# Fitting a minibinder to a bacterial DUF192 protein

An arginine sits in a loop of our target, a bacterial DUF192 domain-containing protein. Beside it lies a hydrophobic patch of isoleucines and phenylalanines, and beyond that a strand offers its backbone for hydrogen bonding. We approach this surface with a 64-residue minibinder.

Here is the target: MAFKQVYNPYFDQDKEVKTFSFNGKKLTALYLYRERDQEIGFKENPSLKPLVFTWKKPIYTCFNMVNVPYDLEIFFFNADKRIIGSAVMEKFSQKQYCPKENILYALEVVKNK

And here is the starting binder: MKTKTVTVNNREYLITYIDNGIITAKVSEIEDGKEKTSPIDEEYKTLDELIERIGEIYGIILDD

Predicted structure:
Amino acid sequence: MAFKQVYNPYFDQDKEVKTFSFNGKKLTALYLYRERDQEIGFKENPSLKPLVFTWKKPIYTCFNMVNVPYDLEIFFFNADKRIIGSAVMEKFSQKQYCPKENILYALEVVKNK
Amino acid sequence: MKTKTVTVNNREYLITYIDNGIITAKVSEIEDGKEKTSPIDEEYKTLDELIERIGEIYGIILDD
Repeated sequence: MAFKQVYNPYFDQDKEVKTFSFNGKKLTALYLYRERDQEIGFKENPSLKPLVFTWKKPIYTCFNMVNVPYDLEIFFFNADKRIIGSAVMEKFSQKQYCPKENILYALEVVKNK
Repeated sequence: MKTKTVTVNNREYLITYIDNGIITAKVSEIEDGKEKTSPIDEEYKTLDELIERIGEIYGIILDD
């Protein structure tokens, strides 16, 4: 059986966007609050826009890079939007990247070398 | 073992590090007597590189 990932050409159209500041510069990220979108993540993100994951309440969860074809950085934030950790995540890694406490947000960006 | 303090977005961070030709470190946020330690997963050749990276990471602000 051939198994093929399907691109969603409308990935950006049906997602809310959020802004964030990096060194005084405003950038845009896709806001992923639905579980299905979070499960897809960077597996199907043709625009390569940063992704912000969020939940209704703080949660403990881990991330992996299975089927993710880009090197990423992830930044973990608590409910006060204070950064509590980060990781460099190698493309296709099966390693679990876990925050040290519950998070309300996670930001993923493509790692440029 | 050495320490250095840096300020990012009006918050103080204490870097505790060892320099054995490469920098390995922990970063602690110090506020109101509470300490939150954030491990630095990467190694750095110089302290200046680590300080620049700390400014990048802890300078990220999620907008409301």

The structures and binding effects we will discuss are computed rather than measured, and they may be mistaken.

That arginine is target R82. In the starting model it forms salt bridges with binder E29 and E31, while binder R11 lies against it. From the binder's helix, R53 pairs with target E73, and E56, I57 and Y58 share the patch formed by target F22, F75 and I83. The binder's last strand places I60 and L62 against aromatic rings, with the backbone of I61 bonded to target S21. At the tail, binder D63 and D64 pair with target K26 and K81.

Each design is made from, and compared with, the best one so far, which we call the template.

## The helix, the arginine loop and the tail

We begin with T5I/Y58S, and predicted binding is essentially unchanged. Binder position 5, in the first strand, has no lasting contact with the target in either form. In the helix, serine gives up the tyrosine's contact with target I83, but binder I60 now reaches that residue, and binder G59 gains a backbone hydrogen bond to target N23. Other contacts lapse, including that of I60 with target F77, so gains and losses may cancel. We keep the starting template.

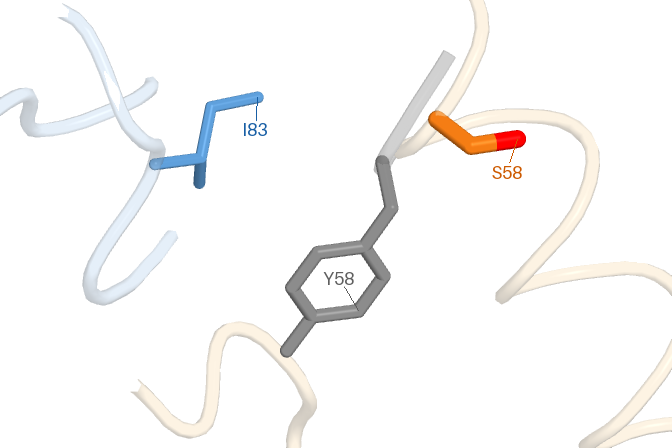
Y58S is shown beside target I83, with the old side chain in gray, the new one in orange and the target in blue. Dashes in these pictures mark polar contacts in a single prediction; some don't hold up in repeat predictions, and the text doesn't count them.

With E29L/T37G/D63N, computed binding goes down sharply. In the template, binder E29 pairs with target R82, and binder D63 both hydrogen-bonds to target T19 and pairs with target K26. Binder T37, in a loop, has no regular partner. The variant cannot be placed reliably, so its new contacts are unknown, but removing two acids that face positive residues is a plausible cost.

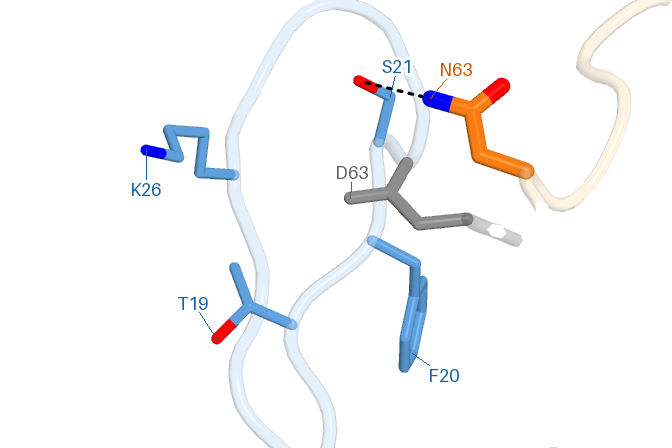
Here is D63N near target T19, F20, S21 and K26.

E56L/D63N underperforms in silico by a wide margin. Leucine replaces the helix glutamate that rests on target F22, and the tail again loses the charge that faces target K26. The model settles on no dependable arrangement, so we cannot divide the loss between the two changes.

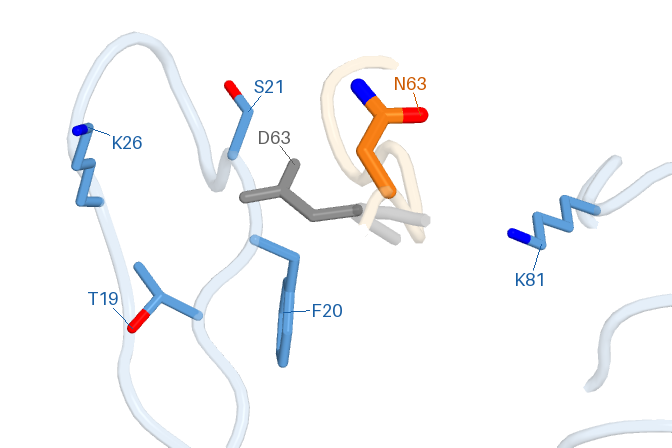
D63N appears with target T19, F20, S21, K26 and K81.

Next, R11Q/S38L is expected to be a weaker binder. Binder R11, in the second strand, lies against target R82 despite their like charges, and binder loop residue S38 only grazes target K100. Relieving a repulsion sounds attractive, but it may also sacrifice packing, and the leucine takes a polar group from the loop. With the variant's position uncertain, these remain guesses.

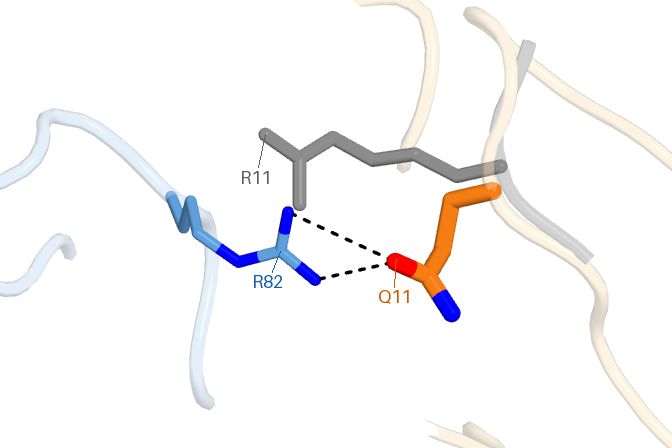
This view shows R11Q beside target R82.

For E29L/D63N, predicted binding is greatly reduced. These changes remove the charges that pair with target R82 and K26, and no trustworthy complex emerges. We learn that a large drop can occur without T37G, though we still cannot separate the two acids. The starting binder remains our template.

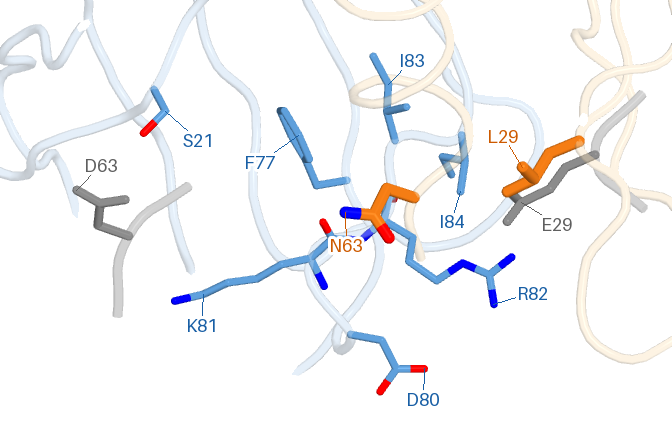
D63N and E29L are overlaid on the template's pose, among target residues including S21, K81, R82 and I83.

## The hydrophobic patch and the strand edge

I40M/E56L/Y58S outperforms the template in silico by a large margin. Binder I40, in the fourth strand, has no stable target contact, whereas methionine lies across target I83, I84 and G85. Its longer, flexible, nonpolar chain seems suited to that surface. Binder L56 keeps the contact with target F22, S58 gives up target I83, and binder K36 and T37 now settle against target R82.

Methionine is an appealing explanation, especially as Y58S appears earlier in a neutral pair, but no design isolates it. All three changes enter the template.

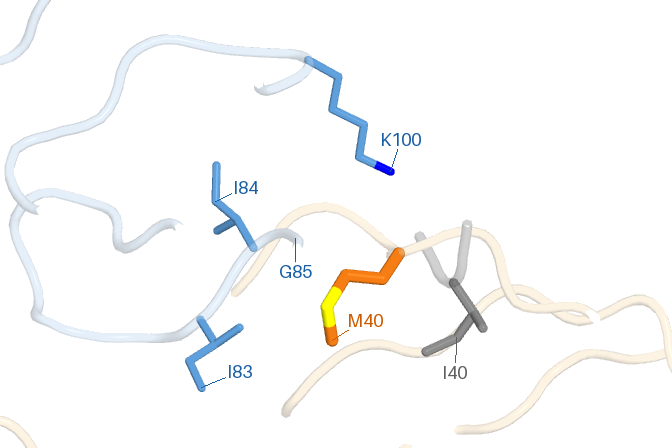
I40M is shown with target I83, I84, G85 and K100, with the old binder overlaid on the new pose.

Now take Y44R/D63N: predicted binding is improved. Binder position 44, in the fourth strand, makes no sustained contact before or after. Asparagine at 63 hydrogen-bonds to the backbone of target T19 and retains the backbone bond to target K81, while binder L62 gains target F20. In this template D63 already lacks its salt bridge to target K26, which may explain why the neutral amide is tolerated here. We carry both changes forward.

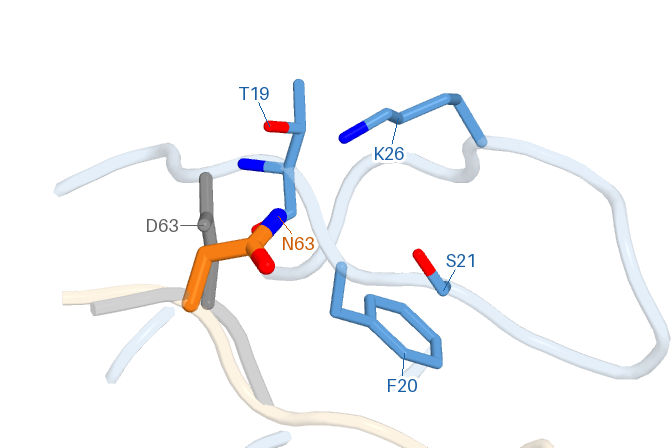
Target T19, F20, S21 and K26 are drawn around D63N.

E31W/I60D is expected to hurt a great deal. Binder loop residue E31 supplies a salt bridge to target R82, and I60 nestles among target F22, F75, F77 and I83. The variant has no reliable placement, but the chemistry suggests two costs: tryptophan cannot replace the charge pair, and aspartate would have to shed water to enter a nonpolar hollow.

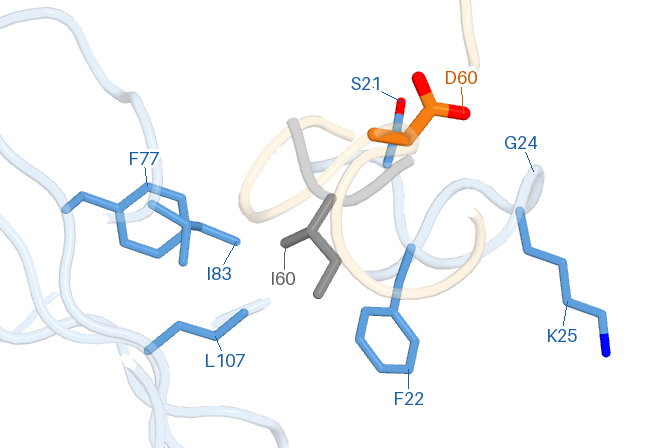
I60D is overlaid on the template's pose, near target F22, F77, I83 and L107.

Computed binding also falls steeply with E29L/G59E. Binder E29, in the third strand, both touches and pairs with target R82, while G59, at the end of the helix, bonds backbone to backbone with target N23. Leucine forfeits the salt bridge, and glutamate may crowd or strain the helix exit. The model is too uncertain to show either effect.

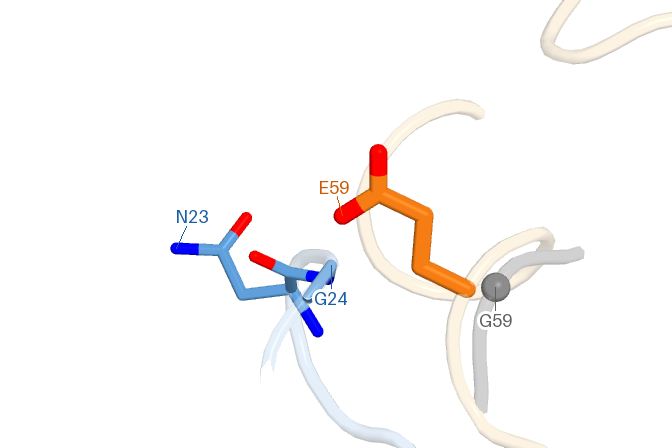
G59E is shown next to target N23 and G24.

T37Y/I60M/L62Y is expected to be a much weaker binder. All three binder positions already have partners: T37 rests on target R82 and I84, I60 fills the aromatic patch, and L62 meets target F20, F77 and Y105. Each replacement is longer or bulkier, so crowding is a reasonable inference, although there is no credible pose to check it against.

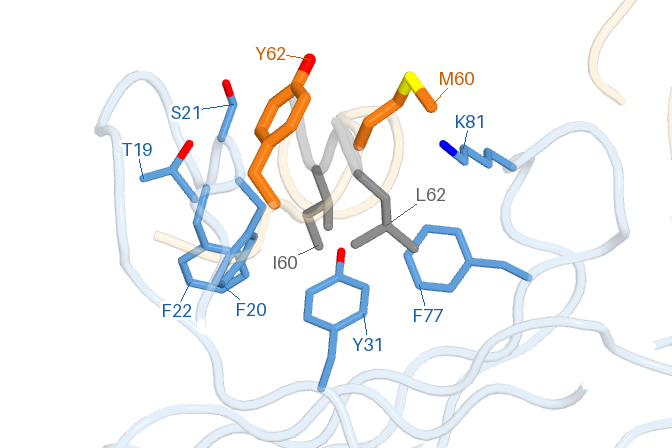
I60M and L62Y are overlaid on the template's pose, with target residues including F20, F22, Y31 and F77.

With K36R/L56F, computed binding stays about level. In the binder's loop, arginine keeps the contact with target R82 and adds a salt bridge to target D80, but also brings like charges close together. In the helix, L56 touches target F75 in the current template, and phenylalanine extends that contact to target F22 and N23. The extra contacts bring no clear predicted benefit, and we keep the template.

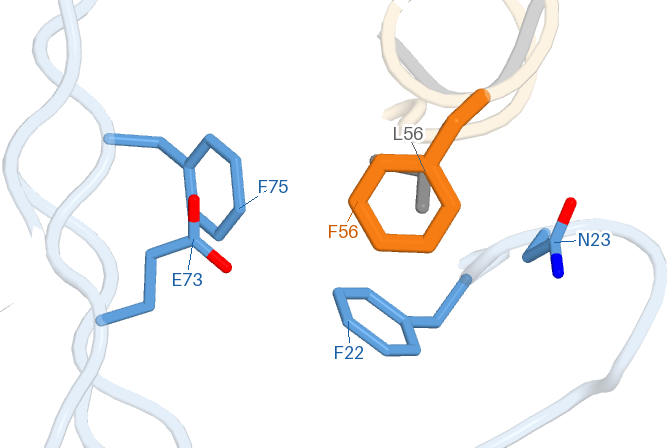
Here L56F sits beside target F22, N23, E73 and F75.

## The binder's long loop and its tail

S38R/P39W/I61F underperforms in silico. Binder S38 loses its hydrogen bond to target E101, and the arginine only brushes target S86. Tryptophan at 39 meets target F75 and I83, where proline just skims target K100. Phenylalanine at 61 finds target Y31, V52, F77, K81 and Y105, but the backbone bond to target S21 is gone. The whole binder sits differently, and the new aromatic contacts apparently fail to repay what is lost.

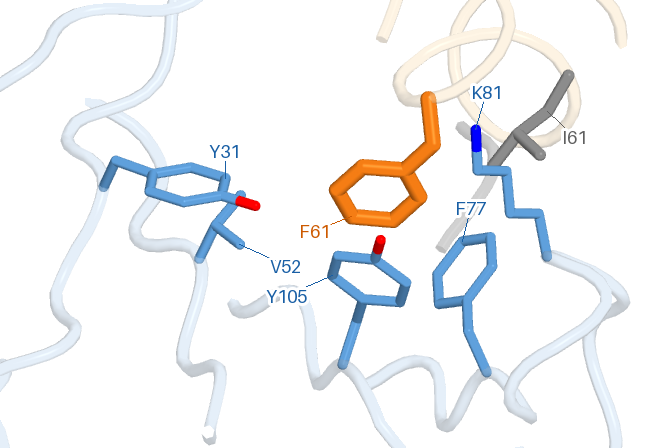
I61F is shown among target Y31, V52, F77, K81 and Y105, with the old binder overlaid on the new pose.

For E35I/N63D, computed binding goes up. Binder position 35, in the loop, has no persistent target contact either way. The restored aspartate hydrogen-bonds to target T19 and regains the salt bridge to target K26, while binder L62 lets go of target F20. This design becomes the template.

It is tempting to credit the salt bridge, but we have now seen gains with position 63 changing in both directions. The net difference over those two steps is E35I/Y44R, and direct contacts do not explain why that pair helps.

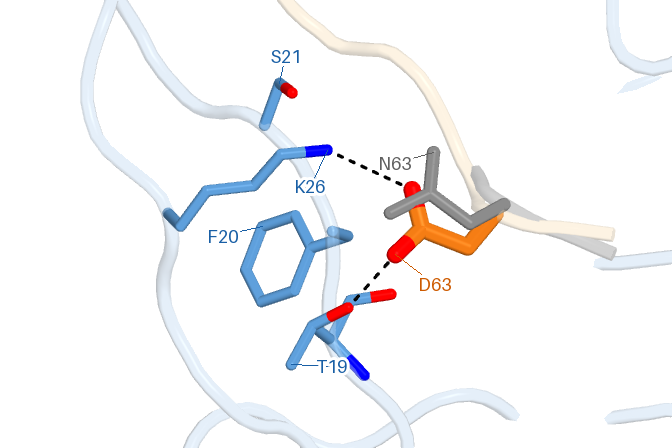
N63D appears alongside target T19, F20, S21 and K26.

M40I/G59A/D63R is expected to hurt. Isoleucine at binder position 40 still touches target I83 and I84 but no longer reaches G85. Alanine at 59 preserves the backbone bond to target N23. Arginine at 63 loses the aspartate's hydrogen bonds and salt bridge, leaving only glancing contacts. Reversing the charge near target K26 is a likely cost, and the shorter reach at 40 may add to it.

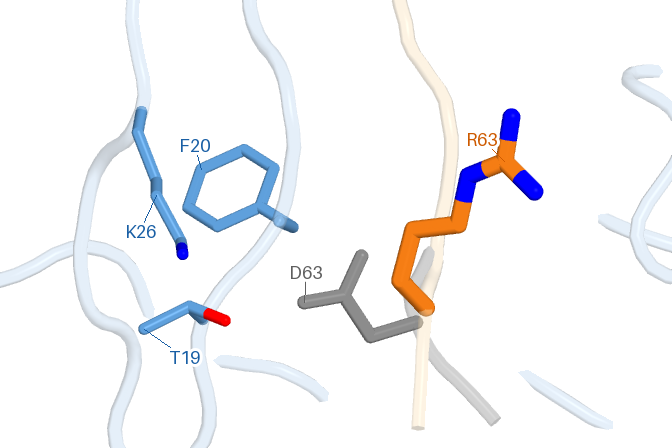
This close-up shows D63R with target T19, F20 and K26.

Predicted binding is greatly reduced by P39W/T46S. The tryptophan exchanges proline's faint contact with target K100 for one with target G85, while binder loop position 46 has no steady partner in either form. Nearby, binder T37 gains a hydrogen bond to the backbone of target I83 but leaves target I84, and binder E29 loses its packing against target R82. Proline may hold this loop in a useful shape, though these modest shifts do not fully explain so large a drop.

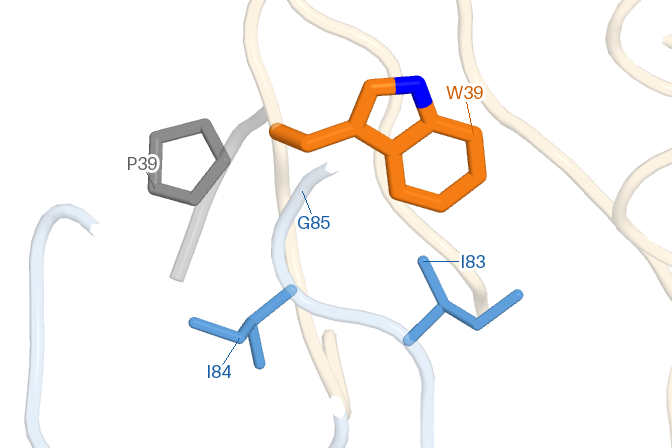
P39W is drawn with target I83, I84 and G85.

S38H/D63T is expected to be a weaker binder. Histidine rests against target E101 without making the serine's hydrogen bond. Threonine bonds to the backbone of target T19 but loses the aspartate's links to target K26 and K81. Both changes give up specific polar interactions, and either could account for the result.

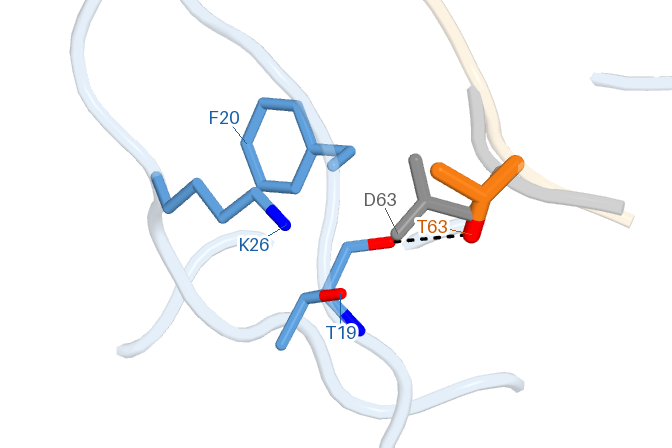
Here is D63T beside target T19, F20 and K26.

## The interface as a whole

The best design overall carries E35I/I40M/Y44R/E56L/Y58S, and it far outperforms the starting binder in silico, with a confidently modelled interface.

Its sequence is: MKTKTVTVNNREYLITYIDNGIITAKVSEIEDGKIKTSPMDEERKTLDELIERIGLISGIILDD

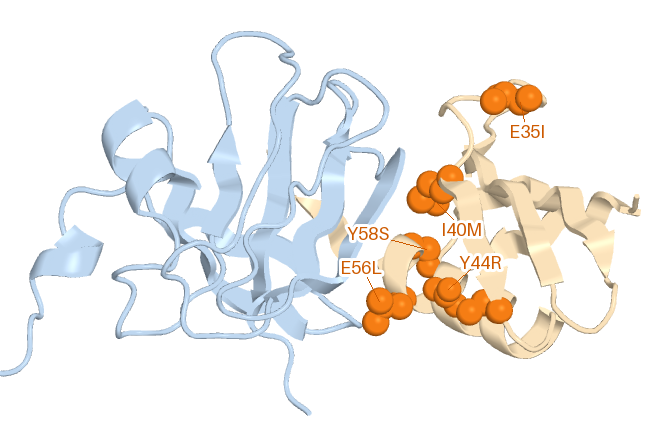
The whole final complex shows the target in pale blue and the binder in pale orange, with orange spheres marking side chains that differ from the start.

So what does this target want? At the center, the predictions favor aliphatic side chains of moderate size. Binder I60 sits among target F22, F75, F77 and I83, with binder L56, I57 and L62 covering the surrounding patch, and binder M40 reaching along target I83 to G85. Backbone hydrogen bonds from binder G59 and I61 to target N23 and S21 secure the edge.

Around that center, they favor complementary polar groups: binder E29 and E31 for target R82, binder D63 and D64 for target K26 and K81, binder D41 for target K100, binder R53 for target E73, and the small hydroxyl of binder S38 for target E101. Asparagine at 63 is acceptable in one setting.

Because the changes come in groups, the cautions are inferences. Still, the predictions favor keeping charge out of the hydrophobic patch, leaving the acids around target R82 in place, avoiding a positive residue at binder position 63, and resisting bulky replacements at binder positions 37 to 39 and 60 to 62.